Mutations in a nanobody designed against Gar1

The target was the H/ACA RNA-protein complex protein Gar1 from Sulfolobaceae.

Target sequence: MTRSRLIELGTYEKKTLKNKYLIKANKNDYVHLNPIGKIIIDEQGKRVAKVIDVIGNINEPYILAYPLTEDEPKTKLYLEITNRESKKRRNRR

Starting nanobody sequence: QVKLQQSGGGLVQPGGSLRLSCAASESLDDILRAGWYRQAPGNQRELVATIIDDGSTYYADSVKGRFTISRDNAKNTVYLQMNNLEPGDTAVYYCNLLRFSDGNNFPPYWGQGTQVTVSS

Backbone model:
Amino acid sequence: MTRSRLIELGTYEKKTLKNKYLIKANKNDYVHLNPIGKIIIDEQGKRVAKVIDVIGNINEPYILAYPLTEDEPKTKLYLEITNRESKKRRNRR
Amino acid sequence: QVKLQQSGGGLVQPGGSLRLSCAASESLDDILRAGWYRQAPGNQRELVATIIDDGSTYYADSVKGRFTISRDNAKNTVYLQMNNLEPGDTAVYYCNLLRFSDGNNFPPYWGQGTQVTVSS
Repeated sequence: MTRSRLIELGTYEKKTLKNKYLIKANKNDYVHLNPIGKIIIDEQGKRVAKVIDVIGNINEPYILAYPLTEDEPKTKLYLEITNRESKKRRNRR
Repeated sequence: QVKLQQSGGGLVQPGGSLRLSCAASESLDDILRAGWYRQAPGNQRELVATIIDDGSTYYADSVKGRFTISRDNAKNTVYLQMNNLEPGDTAVYYCNLLRFSDGNNFPPYWGQGTQVTVSS
């Protein structure tokens, strides 16, 4: 039922002033993946962050993320994509 | 609730300049990031510029070197300076803010849009 896949994302870049993670991501069109709210996982499979936004551009993308751990991520990071969860994002406003 | 008022659009000749403004109803110190998007008829909405809470800026490749995002904390206003405008820059421009929240929800707030038209 839950068909998750992992997309290699990139590496931790810095912490913002509001204590959020900025991740320098590999070249990709992440907006197309409906990434907001998705989980970021480290090489050990630990959930380390949740996507807030995608900024930059397709050639130099950055991910702004909410920390789920106390320590900054140290390994290569992955975006977890599930197929079923994307229903609410409509436009009732 | 953050309220956004956009101004500064209009008609301009190729090579010209415009400065867009987006005045926020709350302090920009409470904003995680601000951005400018644009949408031309028949196209998807495109992020063109972002400024985050520490002042770092990020741009679409198509506007890099020509557009500058900035903010003025005293006026609670975010700007987009657009130089060397081209017909391909014709679009409705929207400002967008993500507010800092104590919870884990970061709802975006959108301005109403302003038309920029670059005609030869």

All structures and effects on binding described here were computed rather than measured, reflecting how a structure prediction model judged each interface.

Carrying G103->A in CDR3, the binder was predicted to bind worse than the template, meaning the best design so far, here the starting sequence. The glycine had grazed target Y66, and the alanine grazed target I52 instead. Such faint contacts explained little, though the loop may have needed glycine's backbone freedom.

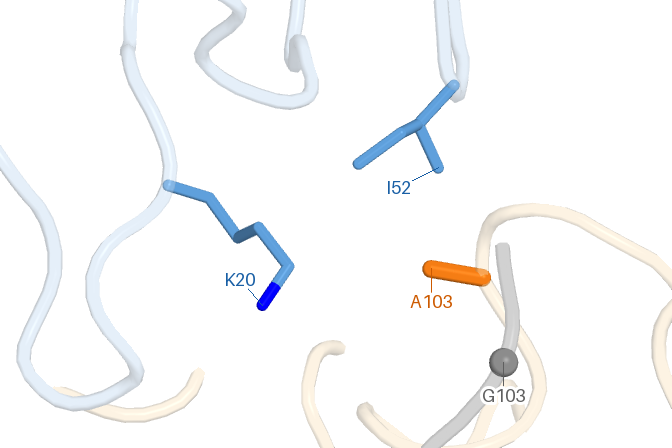
G103->A near target K20 and I52, with the old binder laid onto the new pose, the old side chain in gray, the new in orange and target residues in blue. Only one of the repeated predictions is pictured each time, with dashes for its possible hydrogen bonds; the discussion ignores those that don't recur across predictions.

Once L98->A was made in CDR3, the binder was expected to grip far more loosely than the template. The leucine had only brushed target I52 and D53, yet without it the model found no reliable placement for the binder. Its bulk may have supported the shape of CDR3.

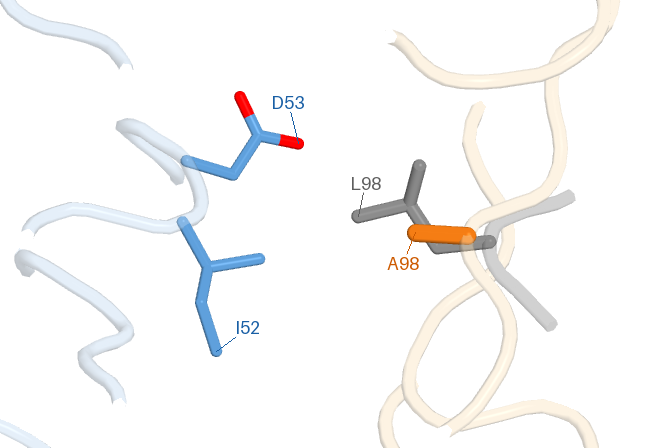
L98->A beside target I52 and D53.

If I had to sum up the prediction for R33->Y in a word, it would be worse. This CDR1 arginine had formed a salt bridge with target D53 and rested against target L64. Tyrosine hydrogen-bonded to that aspartate and lay against target D53, I55 and L64, while binder L47 picked up target G56. The added packing apparently did not repay the lost charge pair.

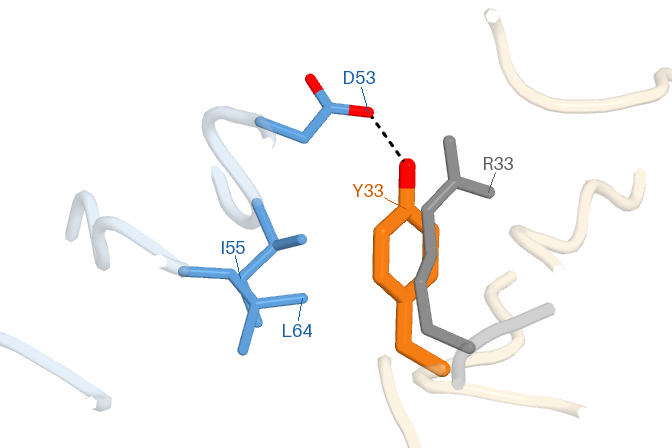
R33->Y with target D53, I55 and L64.

For the D54->L variant, binding was expected to decrease sharply relative to the template. The CDR2 aspartate had paired with target K14 and leaned on target L17. With leucine, the binder adopted a different pose, in which the new side chain met target L6 and Y78. That suggested the salt bridge had helped set the binder's orientation.

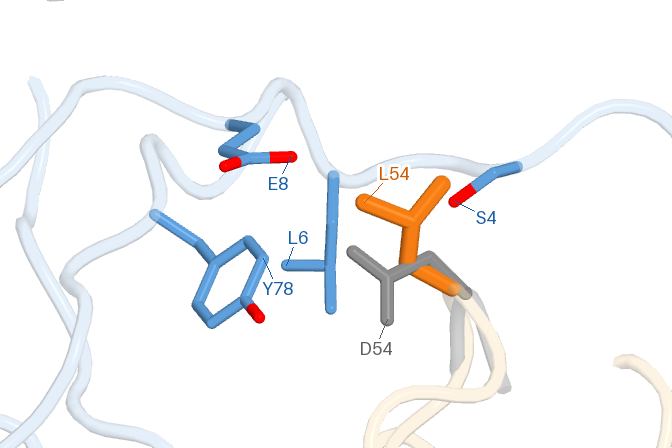
D54->L with target S4, L6, E8 and Y78, the old binder laid onto the new pose.

When D54->T was tried, it came out far behind the template in the prediction. Threonine sat against target T16 and L17, but the salt bridge to target K14 was gone, and neighboring binder D53 lost its hydrogen bond to target T16. A small polar group seemed no substitute for the carboxylate.

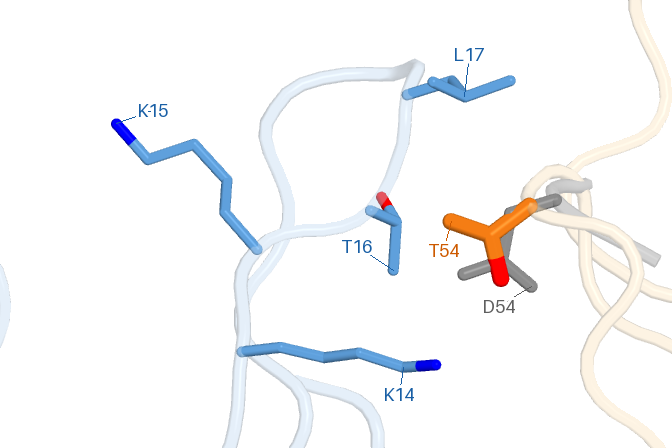
D54->T with target K14, K15, T16 and L17.

Carrying Y58->W in CDR2, the binder was predicted to bind far worse than the template. Tyrosine had lain against the hydrophobic side chains of target I55 and Y62, whereas the tryptophan variant could not be placed with confidence. The larger ring may have fitted that surface poorly.

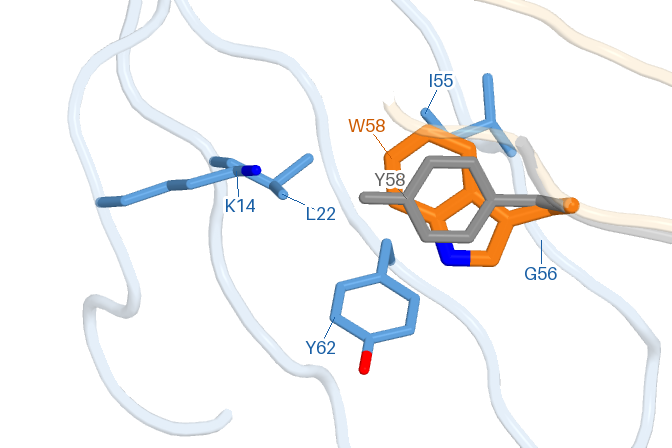
Y58->W with target K14, L22, I55, G56 and Y62.

Once I31->V was made in CDR1, the binder was expected to grip more tightly than the template, and this variant became the new template. Isoleucine had made no consistent contact with the target, and valine only skimmed target K18. The contacts did not explain the gain, though a smaller side chain might have let the loop settle more favorably.

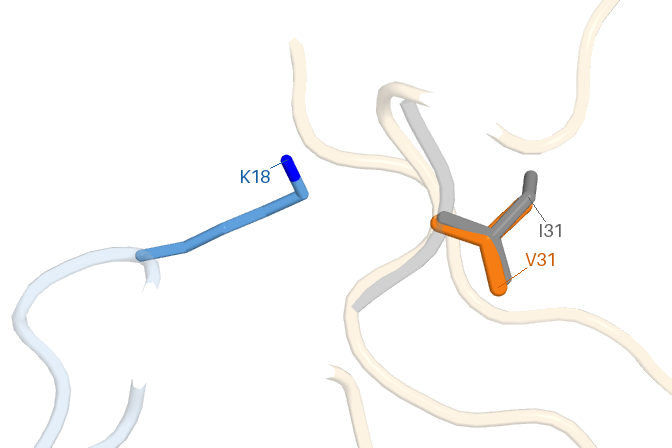
I31->V near target K18.

In a word, the prediction for D29->E was neutral, so the template kept its aspartate. Both residues hydrogen-bonded to target K18 through the CDR1 backbone, which was presumably why lengthening the side chain made little difference.

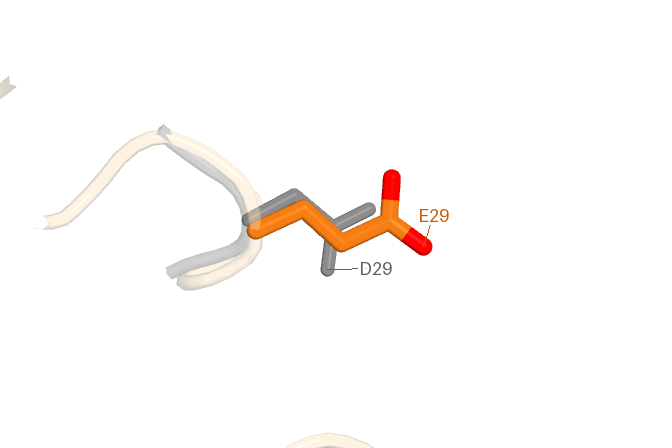
D29->E, with no target residue close enough to be drawn.

With Y58->W made on the template carrying V31, binding was expected to decrease greatly. This time the tryptophan could be placed, keeping tyrosine's contacts with target I55 and Y62 and adding target L22 and G56. Meanwhile, binder framework K64 lost its salt bridge to target E60. Accommodating the bigger ring may have disturbed the surrounding fit, and touching more of the target did not make a better design.

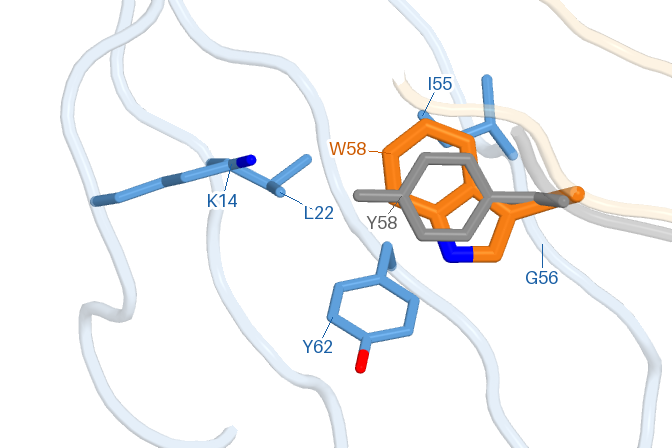
Y58->W on the V31 template, with target K14, L22, I55, G56 and Y62.

When N104->S was tried in CDR3, it came out about level with the template in predicted binding and was not kept. Asparagine had rested on target Y66. Serine preserved that contact and also touched and hydrogen-bonded to target K50. A neutral hydrogen bond to a lysine may gain little over the bonds both partners make with water.

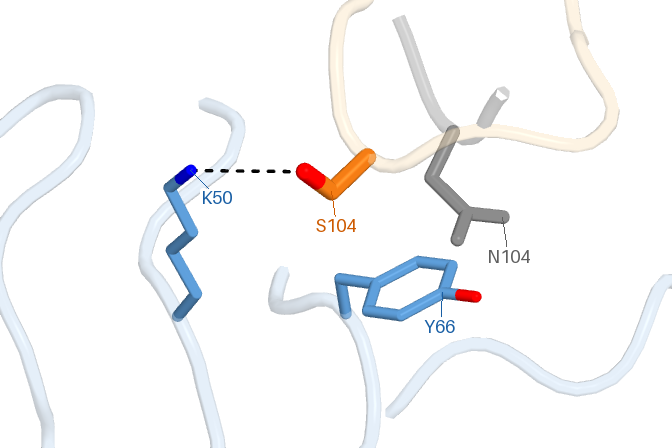
N104->S with target K50 and Y66.

Carrying D54->Y, the binder was predicted to bind far worse than the template. Tyrosine had no negative charge to offer target K14, and the model settled on no convincing arrangement of the complex. With aliphatic, polar and aromatic replacements all faring badly, the missing charge was the likeliest common cause.

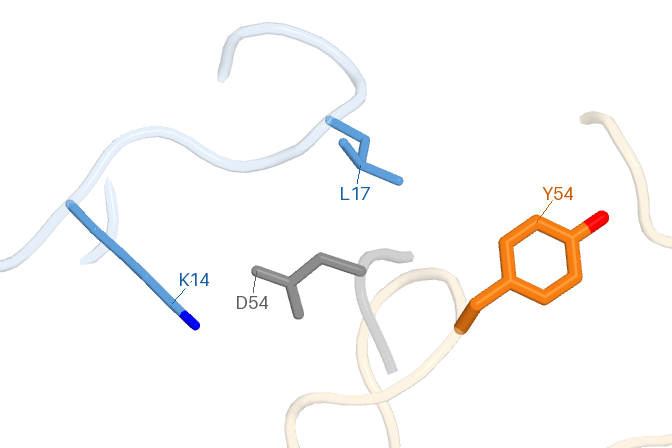
D54->Y with target K14 and L17, the variant laid onto the earlier design's pose.

Once R33->K was made, the binder was expected to hold the target more tightly, and K33 joined V31 in the template. Lysine retained the salt bridge to target D53 and the contact with target L64, and it also reached target I55. Tyrosine had reached I55 too, but without a charge, so the extra packing seemed to pay only when the salt bridge survived.

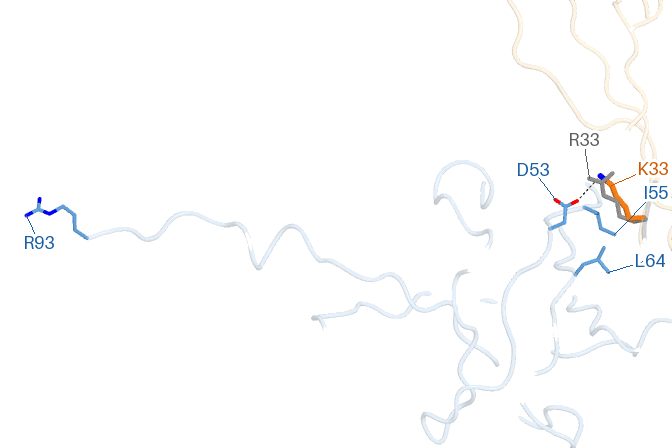
R33->K with target D53, I55, L64 and R93.

My one word for the predicted effect of D30->N would be neutral, and the template stayed as it was. Aspartate and asparagine at this CDR1 position both made only glancing contact with target K18. Unlike binder D54, this acid had formed no salt bridge, which probably made its charge dispensable.

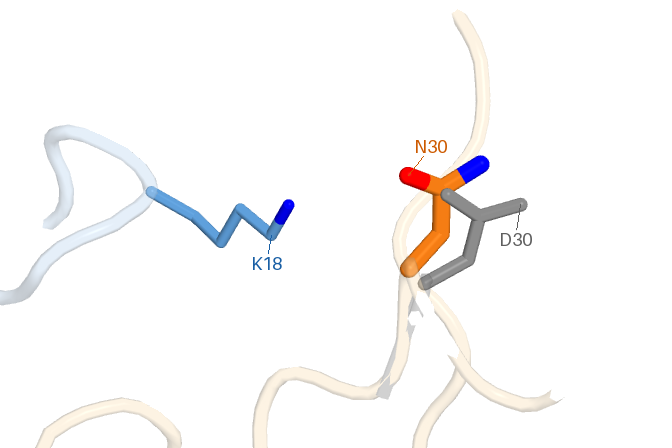
D30->N near target K18.

For the variant combining T50->S and D54->G in CDR2, binding was expected to fall far below that of the template. Threonine had lain against target I55 and aspartate had paired with target K14, and without them no dependable pose emerged. The earlier trials made the loss of D54 a sufficient explanation, but the serine's own effect could not be separated out.

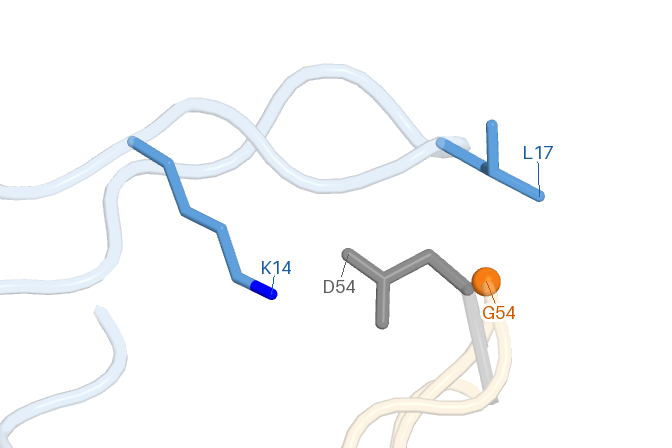
D54->G with target K14 and L17, the variant laid onto the earlier design's pose.

When N104->I was tried, it finished roughly level with the template in the prediction and was left behind. In this template the asparagine both touched and hydrogen-bonded to target Y66. Isoleucine gave up the hydrogen bond and nestled against target K50 and Y66, apparently an even trade.

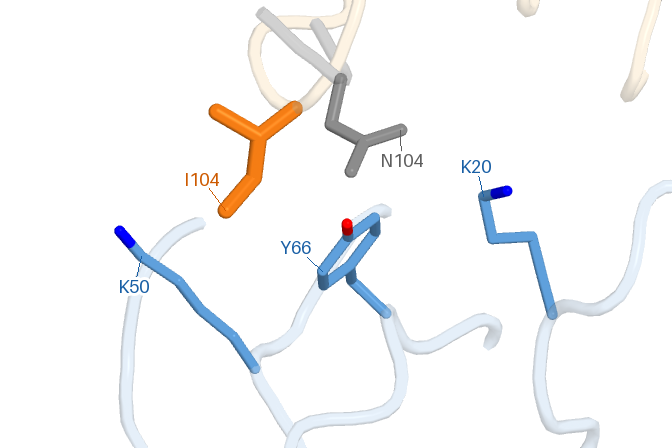
N104->I with target K20, K50 and Y66.

Carrying both F100->I and N104->E in CDR3, the binder was predicted to bind better than the template, and both mutations were carried forward. F100 had contacted target K18 and K20 in the starting design but by now had no steady partner, whereas isoleucine settled against K18. Glutamate stayed on target Y66, exchanging the hydrogen bond there for a salt bridge with target K50. Since serine and isoleucine at 104 had reached K50 without benefit, the charge was an appealing explanation, but neither mutation was tried alone and either could have supplied the gain.

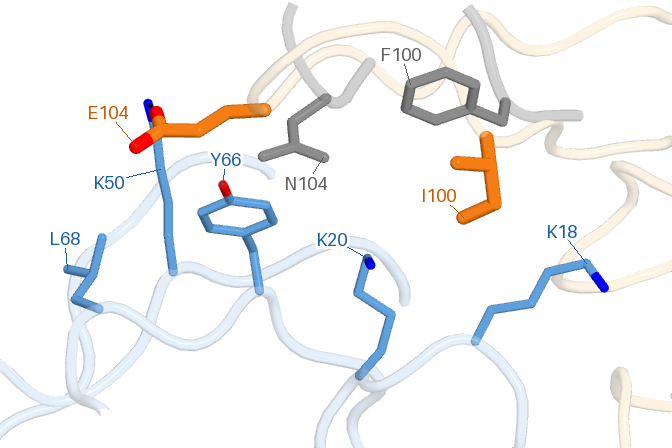
N104->E and F100->I with target K18, K20, K50, Y66 and L68.

Once S56->F in CDR2 and L98->P in CDR3 were made together, the binder was expected to grip far more loosely than the template. Serine had hydrogen-bonded to target K14 and leucine had rested on target D53, while the variant had no trustworthy pose. Phenylalanine lacks serine's hydroxyl and proline restricts the backbone, so either or both could have done the damage.

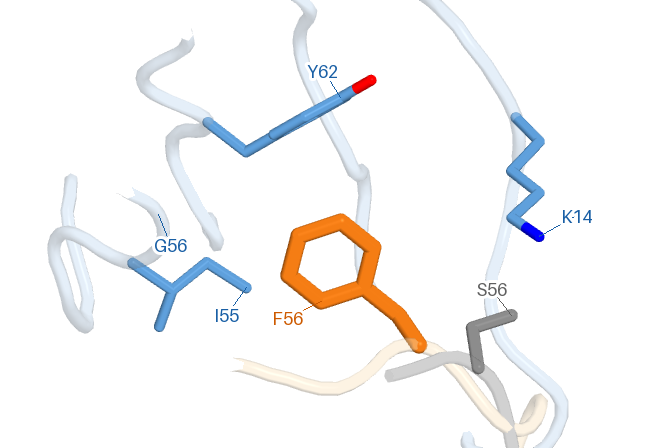
S56->F with target K14, I55, G56 and Y62.

Summed up briefly, the prediction for K33->L was far worse than for the template. Lysine had formed a salt bridge with target D53 and lain along target I55 and L64, but leucine scarcely reached any of them. As with tyrosine, the result pointed to a need for a long, positively charged side chain here.

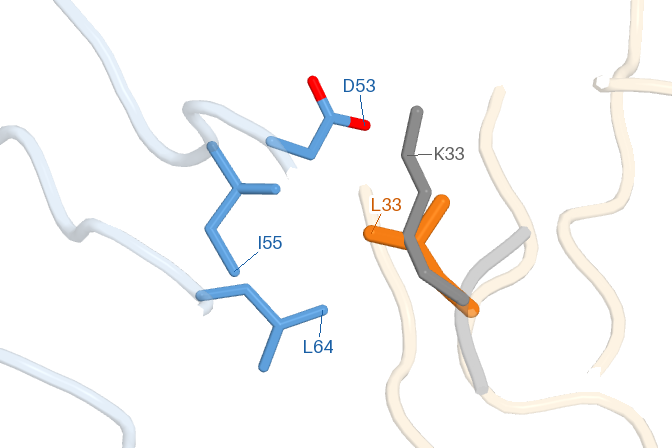
K33->L with target D53, I55 and L64.

For the variant with I52->F in CDR2 and G103->Y in CDR3, binding was expected to drop steeply relative to the template. Binder I52 had lightly touched target K14, T16, I55 and L64, and the glycine had brushed target Y66. With both aromatic rings present, the model could not position the binder reliably. Crowding was plausible at either site, and even alanine had been unfavorable at 103, but the blame could not be divided.

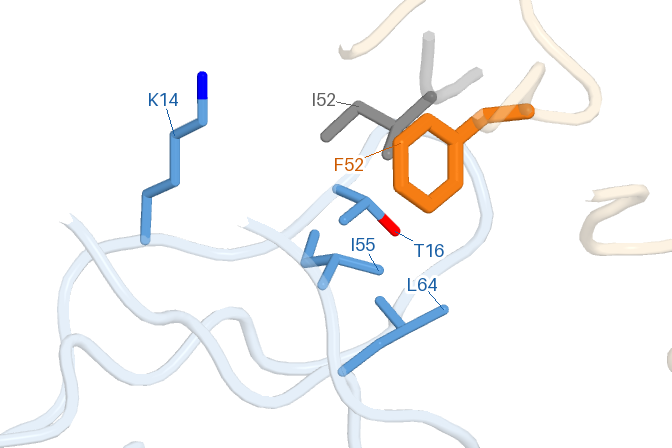
I52->F with target K14, T16, I55 and L64.

The best design overall carried I31->V, R33->K, F100->I and N104->E. It was predicted to bind far better than the starting nanobody, with a confidently modelled interface.

Final sequence: QVKLQQSGGGLVQPGGSLRLSCAASESLDDVLKAGWYRQAPGNQRELVATIIDDGSTYYADSVKGRFTISRDNAKNTVYLQMNNLEPGDTAVYYCNLLRISDGENFPPYWGQGTQVTVSS

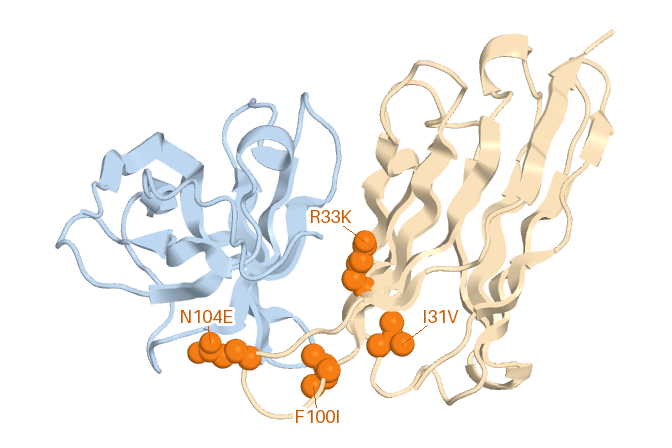
The whole final complex, with the target in pale blue, the binder in pale orange and the side chains that differ from the start as orange spheres.

The predictions favored a binder that matched Gar1's charges around a hydrophobic surface formed by target I52, I55, Y62 and L64. The clearest preferences were aspartate at binder 54, facing target K14, and a positive residue at binder 33, facing target D53, with lysine ahead of arginine. Binder L32, L47, T50, Y58 and F106 covered the hydrophobic surface, while binder D53 and S56 hydrogen-bonded to the target stretch from K14 to K18, although of these only Y58 was varied alone. Valine was favored at binder 31, as was the pairing of isoleucine at 100, against target K18, with glutamate at 104, opposite target K50. Conservative mutations at binder 29 and 30 made little difference.

What the predictions disfavored in the binder was removing the charge at 33 or 54, trimming L98 to alanine, and enlarging Y58 or G103. Aromatic residues at binder 52 and 56 were also suspect, though each was seen only alongside another mutation. Extra packing did not make up for a lost salt bridge.